Designing a nanobody against a peptidase A2 domain

The binder covers a patch of the target made of a beta strand, a short helix and neighboring loops. The target is a peptidase A2 domain-containing protein from unclassified candidate division Zixibacteria, and the binder is a nanobody with three variable loops, CDR1 to CDR3. All structures and binding effects described here are predicted by computation, not measured.

Target sequence: MPKKLIIPYVSEQSNVFKKIKRPKLKLSIYSKYLKCWISIEDILADTGADISILPKSLGILMVGNYKNGKRYRITGLLPETATNMYLHKLSVRLADRKFKTTFAISNSNDIPPTLGRVGGLDNLDIQYKRGQKIVIHW

Starting nanobody: QVQLQESGGGLVQPGGSLRLSCIASGRISEIDINGWFRQVPGKERTFVSGIRLKFPSPYYVNSVKGRFTISRDRAKNTVYLQMNSLKPEDTAVYYCAAILDPIFPLYWGQGTQVTVSS

Residues are numbered sequentially along each chain, not by an antibody scheme. Every mutation is in the binder, and each step is made from, and compared with, the best design so far.

Step 1. What does P105->S do in CDR3?

Result: The calculation shows no preference, and the starting design stays. Neither proline nor serine makes steady contact with the target, which may explain the indifference.

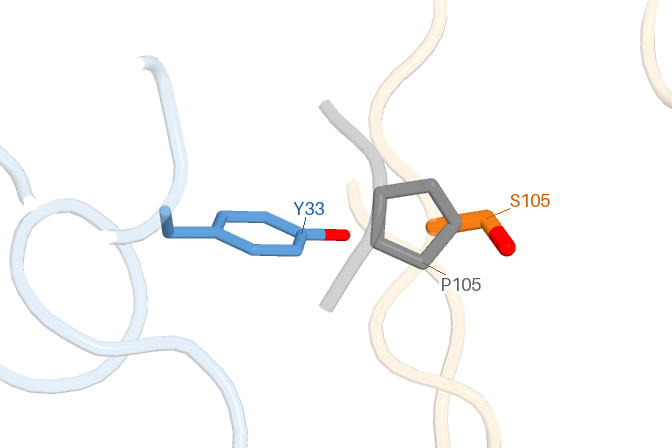
P105->S near target Y33, with the old binder overlaid on the new pose, the old side chain gray, the new one orange and the target blue. Only one of the repeated predictions is pictured each time, with dashes for its possible hydrogen bonds; a bond that most other predictions lack is treated as absent in the text.

Step 2. What follows from I33->T in CDR1 and F55->Q in CDR2?

Result: The pair performs about the same in silico and is not kept. Binder I33 rests against target S57 and L61, whereas threonine only grazes S57. Glutamine gives up binder F55's faint contact with target N109 and D110. These contacts seem to matter little at this stage.

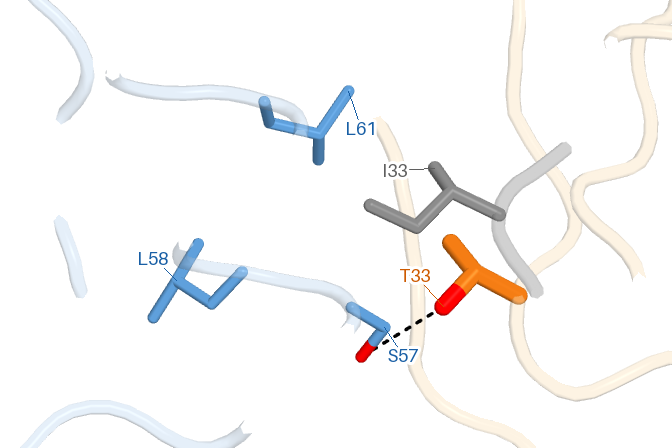
I33->T with target S57, L58 and L61.

Step 3. How do P58->T in CDR2 and F104->I in CDR3 fare?

Result: The calculation favors them, and both are carried forward. Binder P58 has no steady contact, but T58 forms a backbone-to-backbone hydrogen bond with target E41, which binder Y60 now also touches. Unlike proline, threonine has a backbone NH to donate, a plausible source of the gain. Binder I104 keeps phenylalanine's contact with target I60. Neither mutation is tested alone.

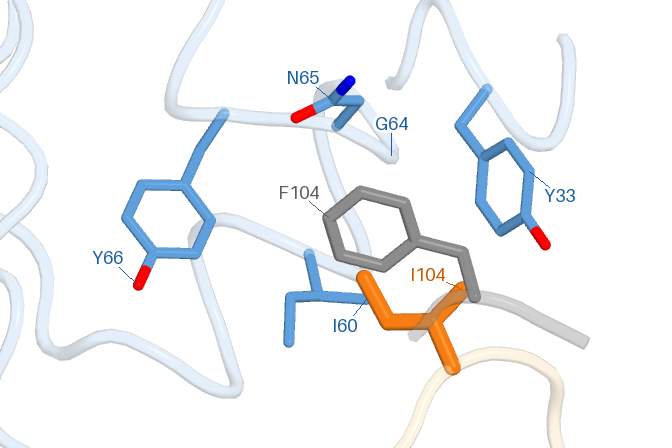
F104->I with target I60 and nearby Y33 and Y66.

Step 4. What happens with I33->N in CDR1?

Result: It outperforms the best design so far in silico and takes its place. Asparagine trades packing against target S57 and L61 for a hydrogen bond to S57. Binder R52 gains contact with target L58, and binder Y59 with target I38 and L61, though contacts at binder D32 and F37 lapse. The amide probably suits the serine hydroxyl and may let CDR2 settle closer.

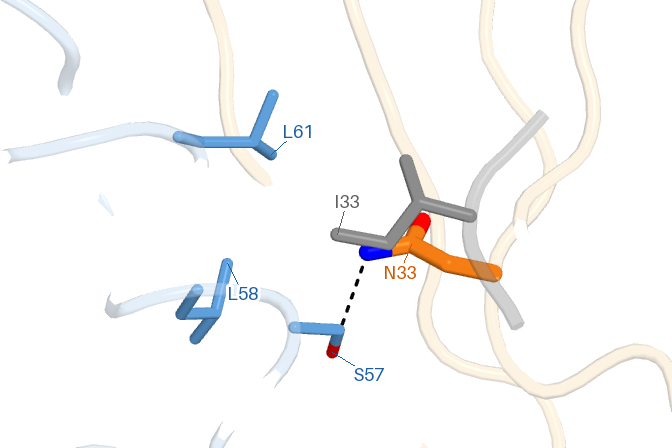
I33->N with target S57, L58 and L61.

Step 5. What about Y59->E in CDR2 with D101->P in CDR3?

Result: The calculation strongly disfavors the pair, which is dropped. No reliable binding pose emerges. In the best design so far, binder Y59 lies on target I38, I40, L58 and L61, and binder D101 forms a salt bridge with target K56. Putting a charge on that hydrophobic patch or removing the salt bridge could each be responsible.

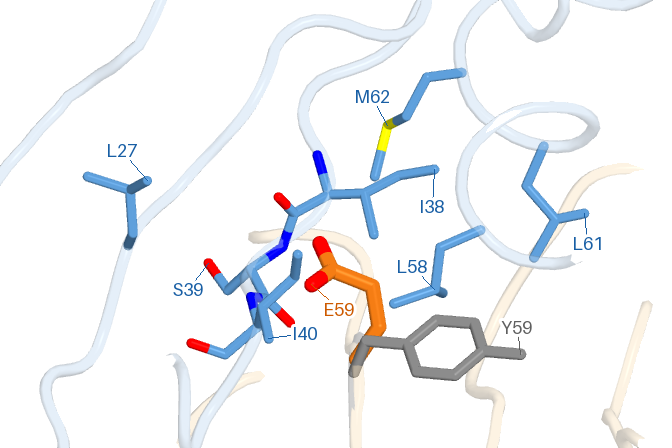
Y59->E, overlaid on the earlier design's pose, with target I38, I40, L58 and L61.

Step 6. How does the design respond to S57->I in CDR2 and L106->F in CDR3?

Result: Predicted performance is essentially unchanged, so neither is kept. Binder S57 only brushes target D42 and P113, while isoleucine packs against P113. Binder F106 reaches target L61, where leucine has no steady contact. Binder F37 and F47 also pick up target L34 and C36, respectively, yet the extra packing brings no net benefit.

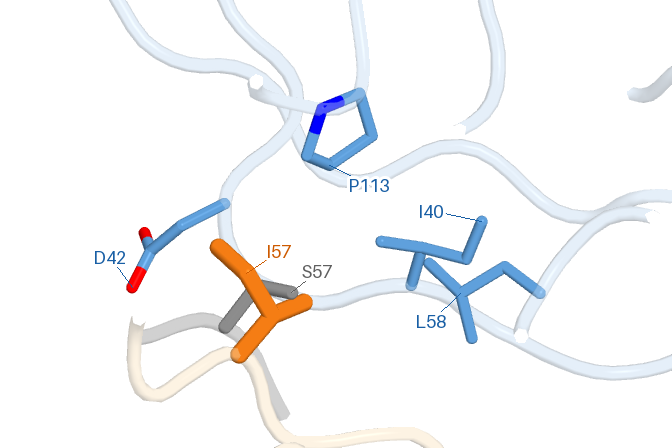
Binder S57->I with target I40, D42 and P113.

Step 7. What comes of D32->H in CDR1 and R52->S in CDR2?

Result: This variant underperforms in silico and is set aside. Histidine keeps aspartate's hydrogen bond to target S57 and adds one to N109. Serine, however, loses binder R52's packing on target P55 and L58 and its hydrogen bond to the backbone of target N109. Binder N62 also lets go of target W37. Shrinking residue 52 is a likely cause, though not isolated.

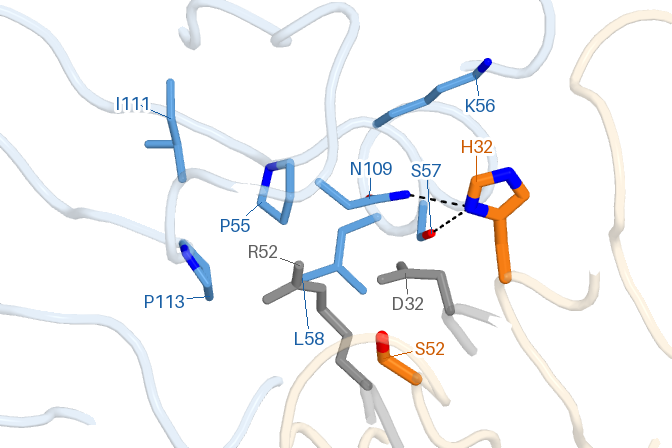
D32->H and R52->S with target P55, S57, L58 and N109.

Step 8. What does binder S57->I do alone?

Result: It is disfavored by the calculation and not kept. Isoleucine again meets target P113 and the same framework contacts appear, but binder D32 loses its packing on target N109. The contacts do not clearly explain the decline. By inference, L106->F offsets it in step 6.

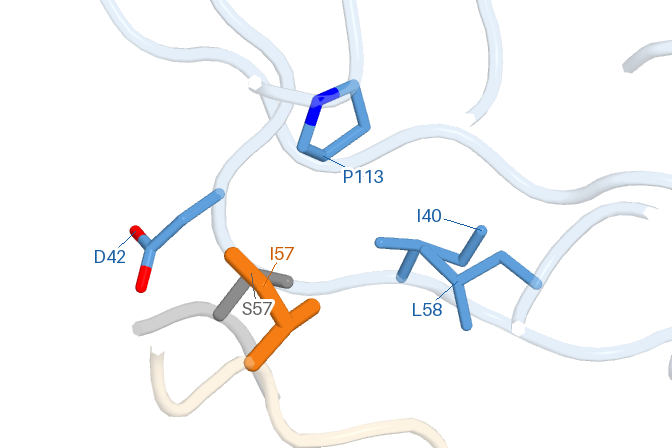
Binder S57->I with target D42, L58 and P113.

Step 9. How do F55->L and P56->I in CDR2 fare together?

Result: They underperform badly in silico and are discarded. The variant has no dependable pose. Binder F55 by now lies across target D110, I111 and P112, while binder P56 only skims target D42. Leucine may cover that target loop less well, or losing proline's rigidity may reshape CDR2.

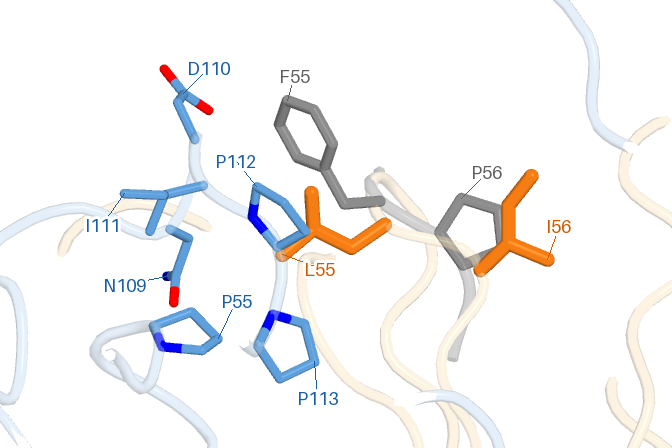
F55->L and P56->I, overlaid on the earlier design's pose, with target D110, I111 and P112.

Step 10. What is the effect of N33->I in CDR1 with R52->M in CDR2?

Result: The pair is heavily disfavored by the calculation and left behind. Isoleucine packs on target S57 and L58 but forfeits asparagine's hydrogen bond. Methionine retains only target P55 among arginine's partners, and binder Y59 loses target L61. Undoing step 4 probably accounts for some of the drop, and the reduced contact at 52 may add to it.

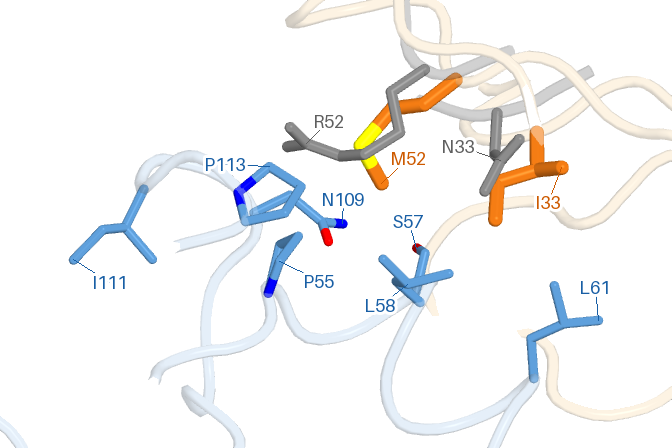
N33->I and R52->M with target P55, S57, L58 and N109.

Step 11. What happens when R52->F and S57->I are combined in CDR2?

Result: The calculation favors the combination, which becomes the best design so far. Phenylalanine loses arginine's hydrogen bond but packs against target P55, L58 and N109. Binder I57 presses on target D42 and P113, which serine only brushes. Since S57->I alone underperforms, the gain appears to depend on F52, by itself or with I57. Broad coverage at 52 may matter more than charge.

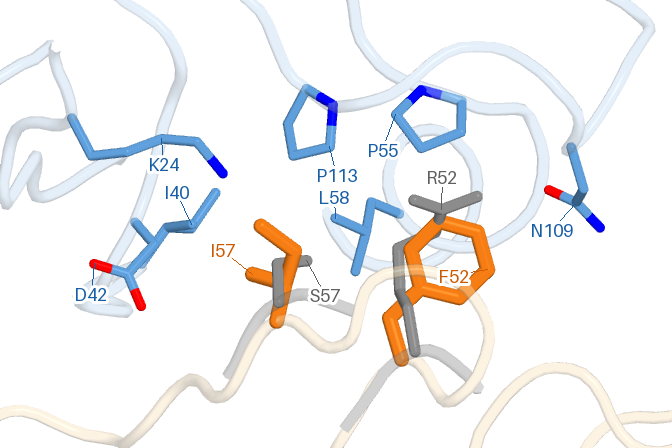
R52->F and S57->I with target D42, P55, L58, N109 and P113.

Step 12. What do I57->L and Y59->M do in CDR2?

Result: In silico they underperform by a wide margin, and neither is kept. Leucine retains isoleucine's partners and adds target I40. Methionine touches the same hydrophobic target residues as tyrosine. The contacts do not explain the drop, although a flexible chain may fit that patch less well than a flat ring.

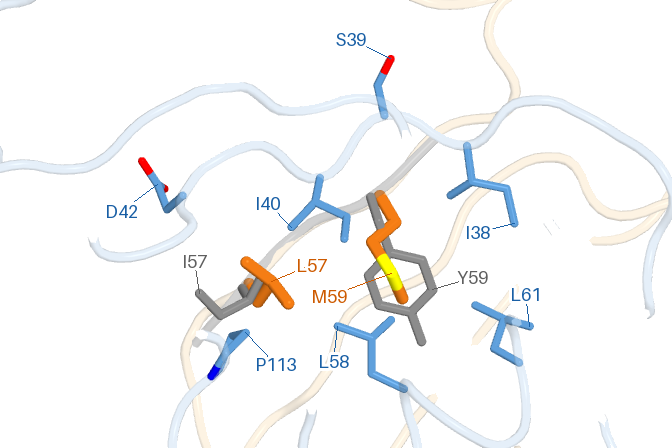
I57->L and Y59->M with target I38, I40, L58, L61 and P113.

Step 13. What follows from T58->I in CDR2 and I99->L in CDR3?

Result: The calculation rates the variant about level, so the best design so far stands. Binder I58 preserves the backbone hydrogen bond with target E41, as expected of a bond that needs no particular side chain. Binder L99 touches target S57, where isoleucine has no steady contact. Meanwhile binder K65 loses its hydrogen bond to target S39 and approaches the like-charged target K26, perhaps cancelling any gain.

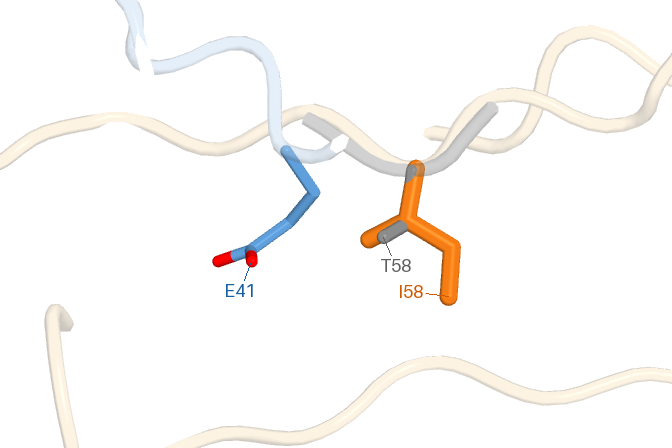
T58->I with target E41.

Step 14. How do D32->S in CDR1 and P105->S in CDR3 fare?

Result: They outperform the best design so far in silico, and both are adopted. Binder D32 is at this point hydrogen-bonded to target N109; serine bonds to target S57 instead. Binder D101 takes up N109, and the backbone of binder P102 bonds to target K56. Binder S105, like proline, has no steady contact. Its neutral showing in step 1 points toward S32, although that test used an earlier design.

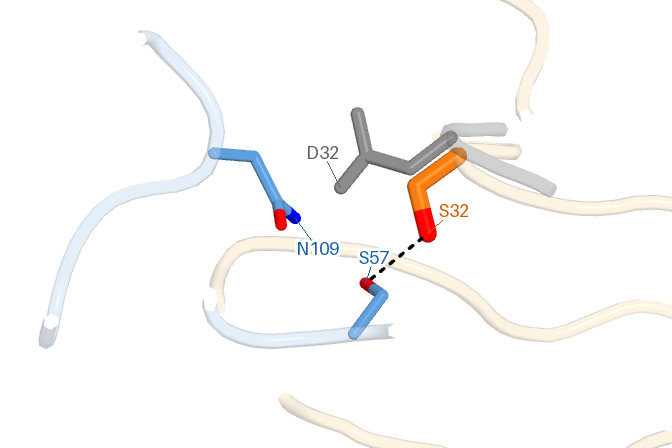
D32->S with target S57 and N109.

Step 15. What comes of F55->I in CDR2 and I99->E in CDR3?

Result: Both are dropped, as the calculation disfavors the pair. Binder F55 spans target I111, P112 and P113, but isoleucine reaches only P112. Glutamate exchanges binder I99's current packing on target L61 for a hydrogen bond to target S57, while binder S32 shifts from that serine to target N109. Lost hydrophobic contact at either site could explain the decline.

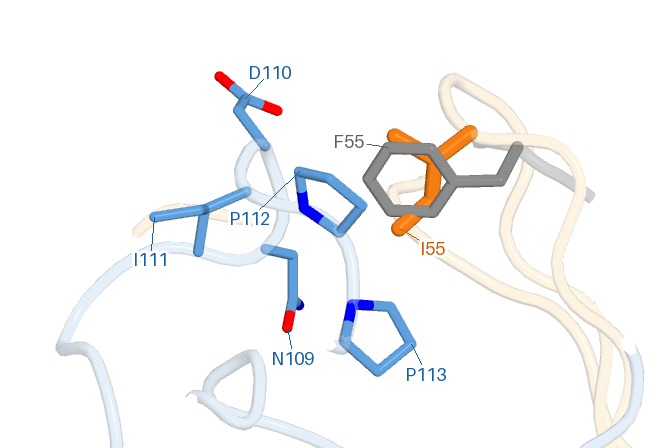
F55->I with target I111, P112 and P113.

The best design overall comes from step 14. It carries D32->S, I33->N, R52->F, S57->I, P58->T, F104->I and P105->S, has a confidently modelled interface and far outperforms the start in silico.

Final nanobody: QVQLQESGGGLVQPGGSLRLSCIASGRISEISNNGWFRQVPGKERTFVSGIFLKFPITYYVNSVKGRFTISRDRAKNTVYLQMNSLKPEDTAVYYCAAILDPIISLYWGQGTQVTVSS

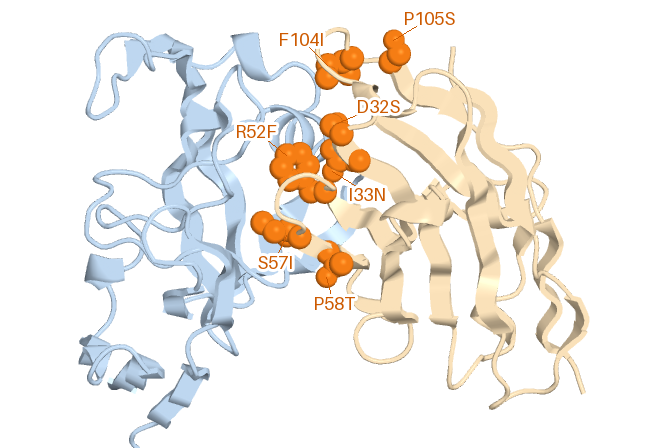
The final complex, with the target pale blue, the binder pale orange and the side chains that differ from the start as orange spheres.

For this target, the predictions favor aromatic side chains in CDR2: binder Y59 on target I38, I40, L58 and L61, binder F52 against target P55 and N109, and binder F55 along target I111 to P113. They favor compact polar residues, binder S32 and N33, facing target S57. The preferred design also keeps acidic binder D101 beside target K56 and hydrophobic binder I99 and I104 against target L61 and I60. Binder residues 58, 60 and 62 make backbone hydrogen bonds with target E41, S39 and W37, so threonine or isoleucine seems a better choice than proline at 58.

The predictions lean against serine or methionine at binder 52, glutamate or methionine at 59, aliphatic replacements for F55, and proline at 56 or 101 being removed or introduced, respectively, though all of these are tested only in pairs. Isoleucine at binder 57 appears in a favored design only alongside F52, so a new contact is best judged together with its neighbors.